# A nanobody against a MIP18 family-like protein

The target is a MIP18 family-like domain-containing protein from Companilactobacillus.

Target sequence: MDDKIMIIKNHLSEVIDPDMELDIINLGLIYDIELNQDICNIKMTMPTRSCQFGESITQNVIKAVEKIDFVSKCNLEMVWTPVWTKERMSKIARMTLGV

Starting nanobody, numbered sequentially along the chain: QVQLQESGGGLVQAGGSLRLSCTVSGRSLDDANMGWFRQAAGKGREFVAAMIWGGRRAYHTDSVKGRFTISKDSAKNTMYLQMNSLKPEDTAVYYCAHEDPDSGRGPGESDINWGQGTQVTVSS

Folding the sequences together gives this model.
């Protein structure tokens, strides 16, 4: 059970935000991952509502998750509450980037 | 529980080299952000180098670029810092750091685990 969630997270870490040059896991953009049999439901956000890479990032999330052999479908929900701030980033990543 | 053990510090003349090691127990280093930080006497702890989880990037602070290289040996669960062309200003206690980038489910809840540190002294 937890092994499958870790596999999903590892695939999600391949999705990079081009502006931040950091993966979406370390950015703290993934708010929830739920695996229901073979259907993966993901809630995520973006640093701003008008991010120009939002569509490409969300498409890359779906592609990354649907590559997984135990996942038949990825449902992605964009959420805006709580509002994302830099404090959701991992601490070493913030220190590395100077933010 | 994650535990970190640094080694490889010592006294070296300017221009010399040292390799620091940080052995991780309790968790695989491949599932975490790993970093080296240093603290000179009377100063705050500062970033030196890091490997960000996901195998994507290694980062070095500007003052050590080209001289220090972070690396790992996953079979030994050990991170290294190769320090070449050492200068007196590199003198500090060097700490390894571990962070699970997903350990905090809410904002700002991830914690950094620190080693006890290893002394590096560079004489002129």
């Amino acid at each position: 059970m937890d092994d499958k969630i870790m596999i999903i997270k590892n695939h999600l870490s391949e999705v990079i935000d081009p502006d931040m040059e950091l993966d979406i896991i370390n950015l703290g953009l993934i708010y929830d991952i739920e695996l229901n049999q073979d259907i993966c439901n993901i809630k995520m956000t973006m640093p701003t509502r008008s991010c120009q890479f939002g569509e490409s990032i969300t498409q890359n999330v779906i592609k990354a998750v649907e590559k997984i052999d135990f996942v038949s479908k990825c449902n992605l929900e964009m959420v805006w509450t709580p509002v994302w701030t830099k404090e959701r980033m991992s601490k070493i990543a913030r220190m590395t980037l100077g933010v | 529980q994650v535990q970190l053990q640094e080694s490889g510090g010592g006294l070296v003349q300017a221009g010399g080299s040292l390799r620091l090691s940080c052995t991780v127990s309790g968790r695989s280093l491949d599932d975490a952000n790993m970093g080296w930080f240093r603290q000179a006497a009377g100063k705050g702890r500062e970033f030196v180098a890091a490997m960000i989880w996901g195998g994507r990037r290694a980062y070095h602070t500007d003052s050590v670029k080209g001289r220090f290289t972070i690396s790992k040996d996953s079979a030994k669960n050990t991170m290294y810092l190769q320090m070449n062309s050492l200068k007196p200003e590199d003198t500090a206690v060097y700490y390894c750091a571990h962070e699970d980038p997903d350990s905090g489910r809410g904002p700002g809840e991830s914690d950094i685990n620190w080693g006890q540190g290893t002394q590096v002294t560079v004489s002129s």

All structures and binding outcomes here are computed predictions, not measurements.

## CDR2 and its surroundings

The first variant makes one change to the binder, R56N, in CDR2, where the arginine rests against target E14. The predicted outcome for binding is no real change. Asparagine finds no lasting contact, so the E14 contact probably contributes little. The starting design remains the baseline.

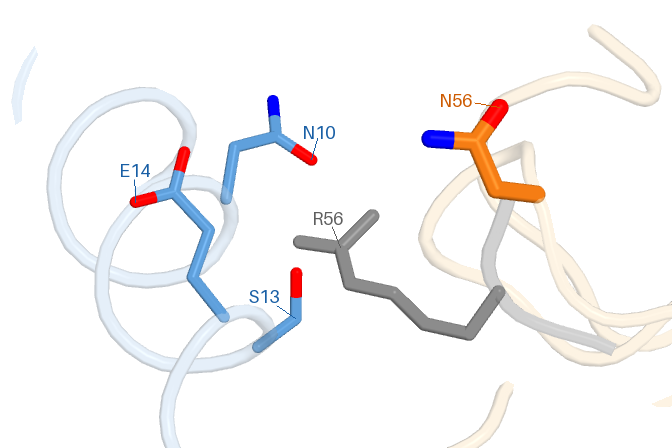
R56N near target N10, S13 and E14, with the old side chain gray, the new one orange and target residues blue. The close-ups each come from a single predicted structure, whose polar contacts are dashed; some don't hold up in repeat predictions, and the text doesn't count them.

The next variant combines W53T and R56L in CDR2 with S110E in CDR3. Binder W53 lies against target K9, S13 and I25, R56 meets target E14, and S110 makes a backbone hydrogen bond to target K91. Introduced into the baseline, these mutations produce no net change in predicted binding. T53 hydrogen-bonds to target N26, L56 grazes target S13, and E110 has no stable partner. Binder W114 reaches target M95, while binder I52 leaves target A93. Gains and losses may cancel, and the baseline stays.

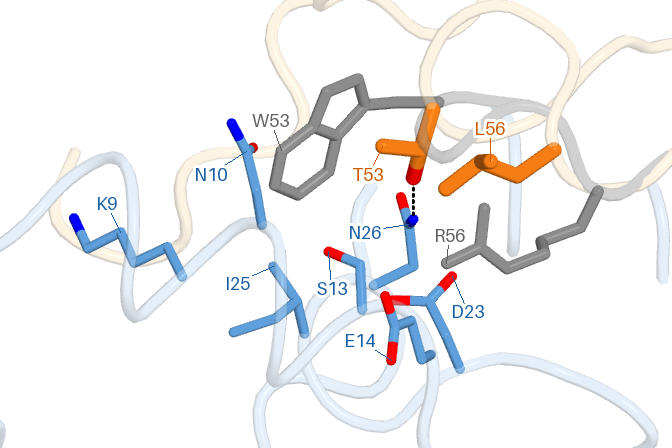
W53T and R56L with target K9, N10, S13, E14, D23, I25 and N26.

Binder I52, also in CDR2, sits against target A93. Assuming the binder acquires I52R, the complex is expected to be less stable. No reliable pose emerges, so the contacts cannot explain the loss, although a long, charged side chain plausibly suits this nonpolar spot poorly.

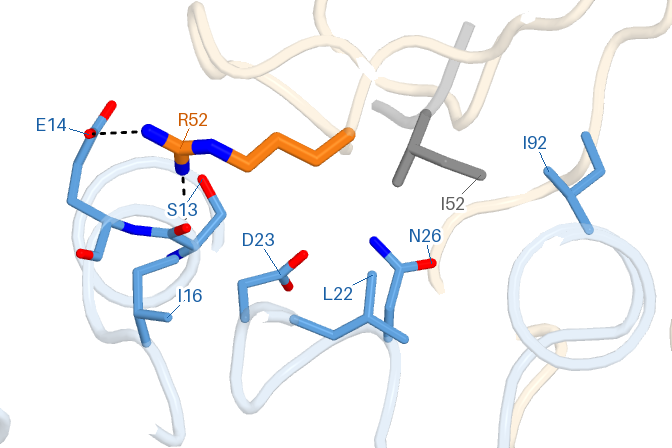
I52R among target S13, E14, I16, L22, D23, N26 and I92.

## Charged side chains across the loops

In CDR3, binder D111 forms a salt bridge with target K91. With D111W, the modelled interaction is about as strong as before. Tryptophan makes no consistent contact; binder R57 gains target I16, and binder I52 loses target A93. The salt bridge appears dispensable, perhaps because water weakens ion pairs at a protein's surface. The mutation is not kept.

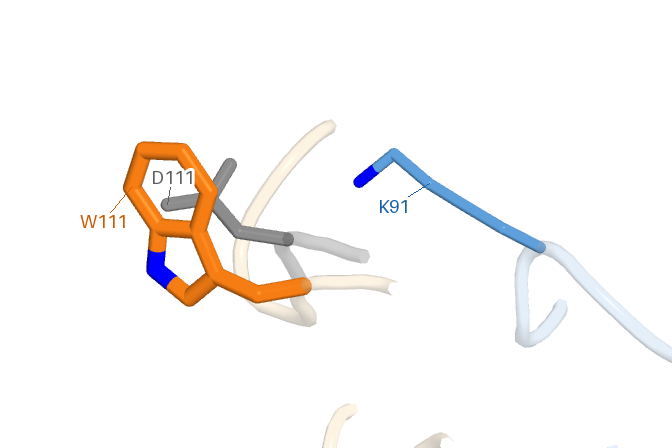
D111W beside target K91.

Back in CDR2, R56K replaces the arginine touching target E14 with another positive residue. The computed outcome for binding is essentially no change. Lysine forms a salt bridge with E14, a reminder that an attractive contact need not bring a net benefit.

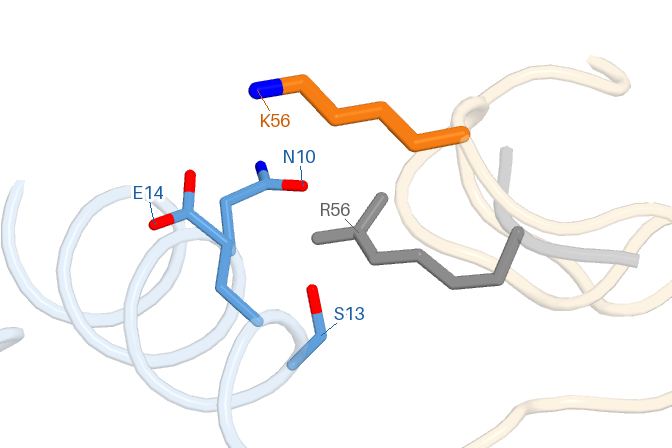
R56K with target N10, S13 and E14.

Binder R27, in CDR1, has no regular partner on the target. Introduced into the baseline, R27E leaves predicted binding about level. Glutamate finds no partner either, which probably explains why reversing the charge is tolerated.

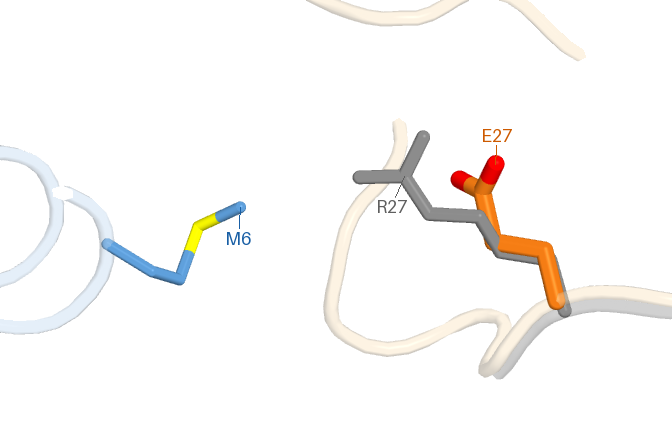
R27E with target M6.

R56T puts a short polar residue in place of the arginine next to target E14. Assuming the binder acquires it, the complex is expected to be about as stable as before. Threonine holds no contact, further suggesting that position 56 carries little of the interface.

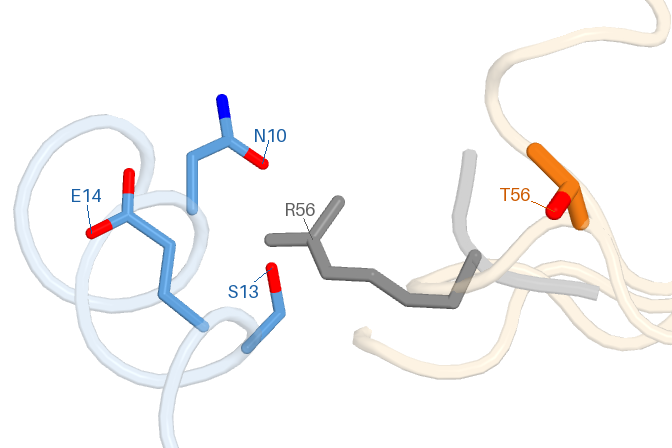
R56T near target N10, S13 and E14.

Binder E99, in CDR3, nestles against target S90, K91 and I92 and hydrogen-bonds to the backbone of the last two. With E99K, the predicted interaction is severely undermined. The variant has no trustworthy pose. A likely reason is that glutamate accepts hydrogen bonds from backbone NH groups at the start of a target helix, which lysine's side chain cannot do.

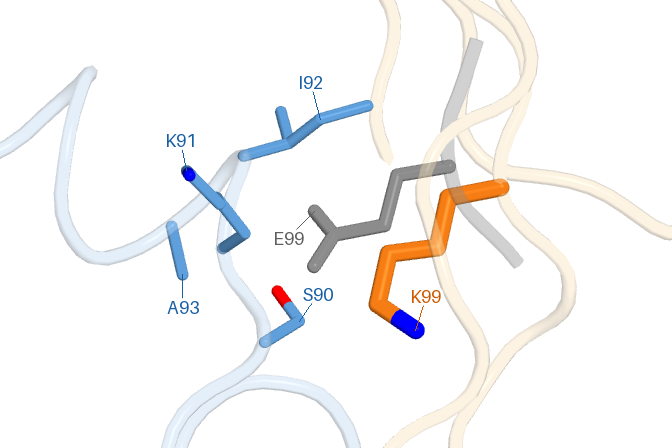
E99K with target S90, K91, I92 and A93.

Y59D, E99G and D111P arrive together, replacing a CDR2 tyrosine that touches target T96, the glutamate bonded to the target backbone, and the aspartate paired with target K91. The predicted outcome for binding is a decline. Again the pose is uncertain. Losing E99's carboxylate is a plausible cause, but the three effects cannot be separated. The baseline is still the starting design.

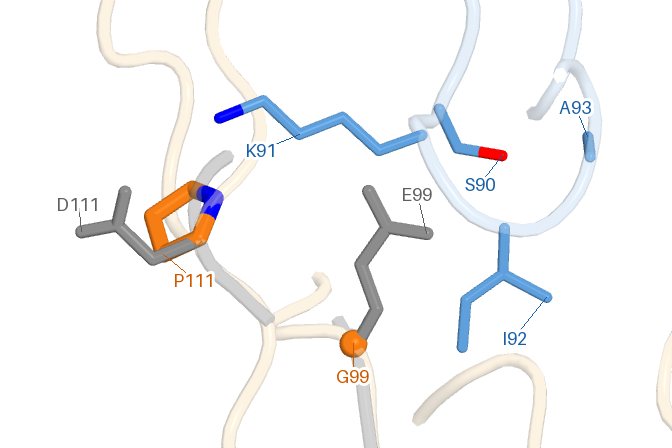
E99G and D111P, laid onto the earlier design's pose, with target S90, K91, I92 and A93.

## The middle of CDR3

Binder R105 makes no sustained contact with the target. Introduced into the baseline, R105Y produces a gain in predicted binding. Tyrosine settles against target K9, in a helix, and Y31 and I33, in a strand. Its ring probably covers nonpolar surface that suits arginine less well, especially beside a positive lysine. This variant becomes the baseline.

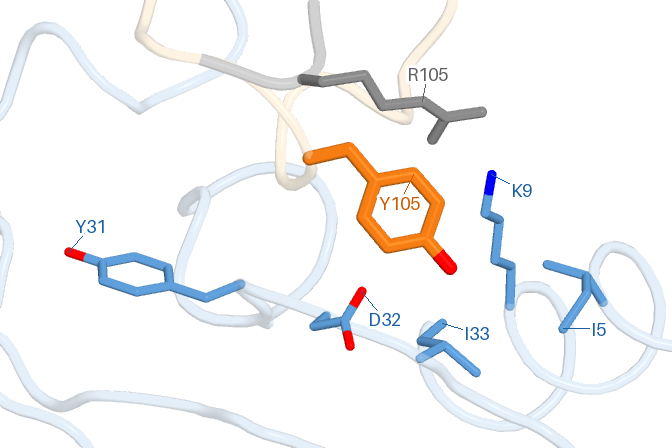
R105Y with target I5, K9, Y31, D32 and I33.

Binder D102 touches target K9 and forms a salt bridge with it. Assuming the binder acquires D102F, the complex is expected to be more stable. Phenylalanine contacts target M6, K9, N10 and I25, and its backbone hydrogen-bonds to K9. Binder W53 and P101 also gain contact with target N26, and binder R57 bonds to the backbone of target E21. Burying a ring against these helical residues seems worth more than the ion pair. D102F joins R105Y in the baseline.

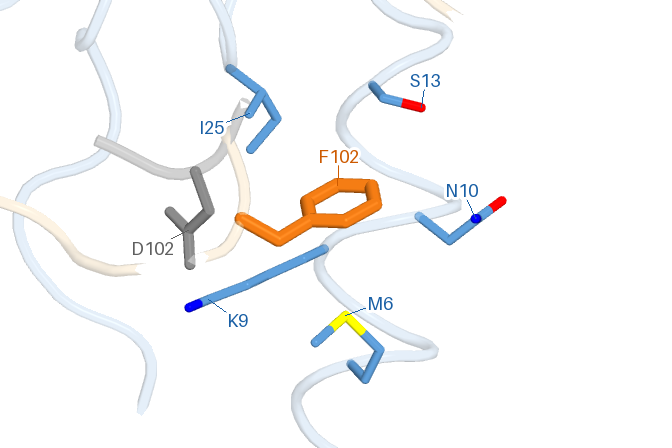
D102F with target M6, K9, N10, S13 and I25.

Binder G108 only brushes target K91. With G108P, the modelled interaction is undermined. Proline gains no firm contact, and over in CDR2, binder W53 loses its hydrogen bond to target D23 and its packing with D23 and N26. Proline restricts the backbone and may shift how the binder sits. The baseline is unchanged.

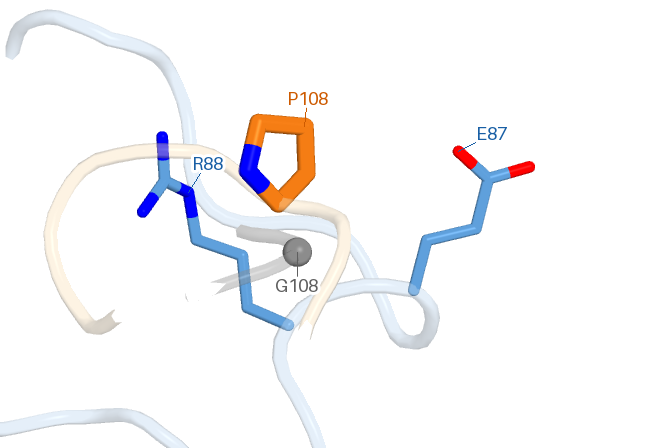
G108P near target E87 and R88, with the old binder laid onto the new pose.

## Where the loops meet the target's helices

The next variant combines W53K, P101V and G108P. In the baseline, binder W53 touches target S13, D23, I25 and N26 and hydrogen-bonds to D23; P101 meets target N26, and G108 skims target K91. The predicted outcome for binding is an improvement.

K53 only grazes target N10, while V101 lies against target I25 and P108 against target S90. The backbones of binder S103 and G104 now hydrogen-bond to target K9, and binder Y105 bonds to target D2. Binder F102 gives up target M6 and its backbone bond to K9, and binder R56 loses a bond to target S13. CDR3 seems to settle into a better fit, but no single mutation can take the credit. G108P is unfavorable alone, so either its effect depends on its companions or they outweigh it. All three enter the baseline.

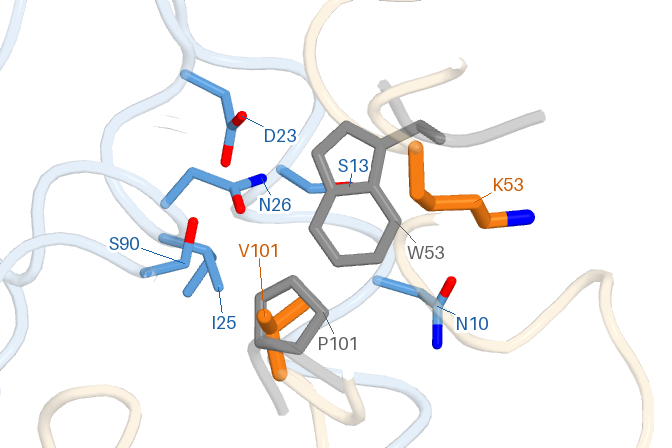
W53K and P101V with target N10, S13, D23, I25, N26 and S90.

Binder G54, in CDR2, lightly touches target S13, I16, D23 and N26. Introduced into the baseline, G54S produces no net change in predicted binding. Serine fits against S13 and D23 and hydrogen-bonds to D23. That bond may merely replace one with water, and the mutation is not kept.

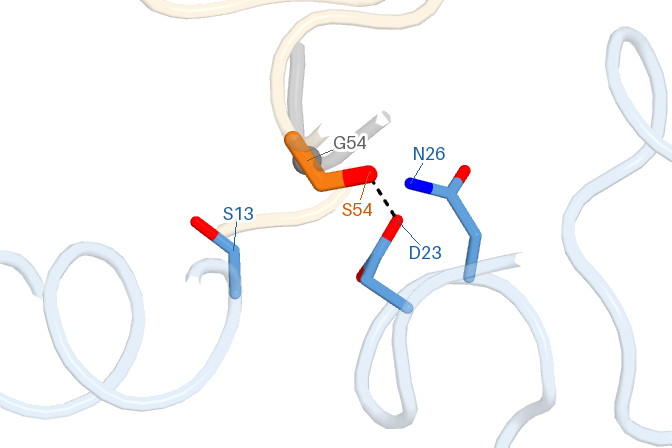
G54S with target S13, D23 and N26.

Binder Y105 now hydrogen-bonds to target D2, leans on target I5 and pairs backbone to backbone with target I33. Assuming the binder acquires Y105W, the complex is expected to be less stable. Tryptophan keeps only a glancing contact with target K9. Binder S103 and G106 lose their backbone bonds to K9, though F102 regains one, and the binder's P107 and P108 shift toward target S90 and R88, with P107 leaving target Y31. The site probably suits tyrosine's size and hydroxyl rather than any aromatic ring.

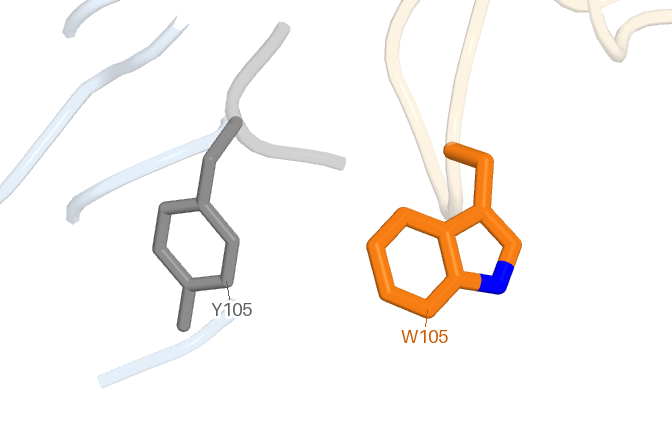
Y105W, with the old binder laid onto the new pose and no target residue close enough to draw.

D31V in CDR1 comes with H98L and E109D in CDR3. The original residues make only faint contact with target M6, I92 and K91, respectively. With these mutations, the predicted interaction is badly undermined. V31 has no stable contact, while L98 and D109 remain marginal. Binder P107 and P108 gain target S90 and R88, but binder Y105 loses target D2, I5 and I33. One or more of the replaced residues may support the shape of CDR3, though this variant cannot show which.

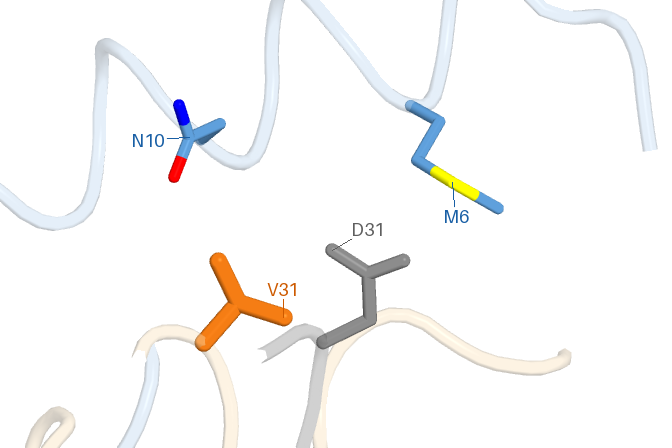
D31V near target M6 and N10.

## The whole interface

The best design carries W53K, P101V, D102F, R105Y and G108P. It is predicted to bind far better than the starting nanobody, with a confidently modelled interface.

Final sequence: QVQLQESGGGLVQAGGSLRLSCTVSGRSLDDANMGWFRQAAGKGREFVAAMIKGGRRAYHTDSVKGRFTISKDSAKNTMYLQMNSLKPEDTAVYYCAHEDVFSGYGPPESDINWGQGTQVTVSS

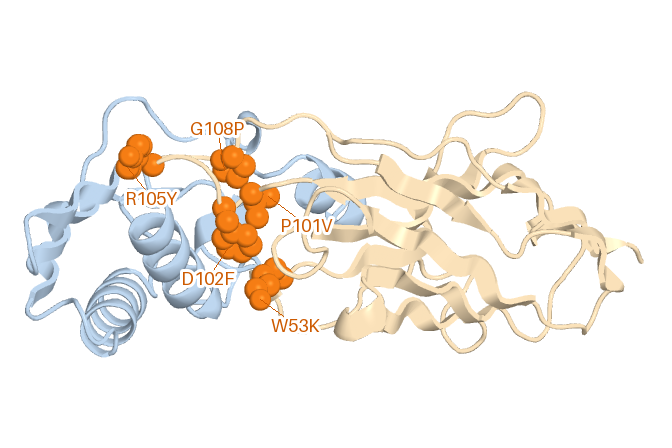
The final complex, with the target pale blue, the binder pale orange and side chains that differ from the start as orange spheres.

The predictions favor a binder that holds two regions of this target. At target S90 to T96, they favor glutamate at binder position 99 to accept backbone hydrogen bonds, and the nonpolar I52 against target A93. Binder N33, F37, F47, Y59 and I112 also contact this stretch, though none is tested alone.

Around target K9, they favor phenylalanine at binder 102, against target K9, N10, S13 and I25, and tyrosine at 105, reaching target D2, I5 and I33. Between and beside these rings, the backbones of binder S103, G104 and G106 bond to target K9. K53, V101 and P108 are supported only as a set.

Binder positions 27, 54, 56 and 111 tolerate the replacements tried, and salt bridges to target E14 and K91 appear to add little. The predictions argue against arginine at 52, lysine at 99, tryptophan at 105 and proline at 108 on its own. They also caution against changing lightly contacting residues together, since these may hold CDR3 in place.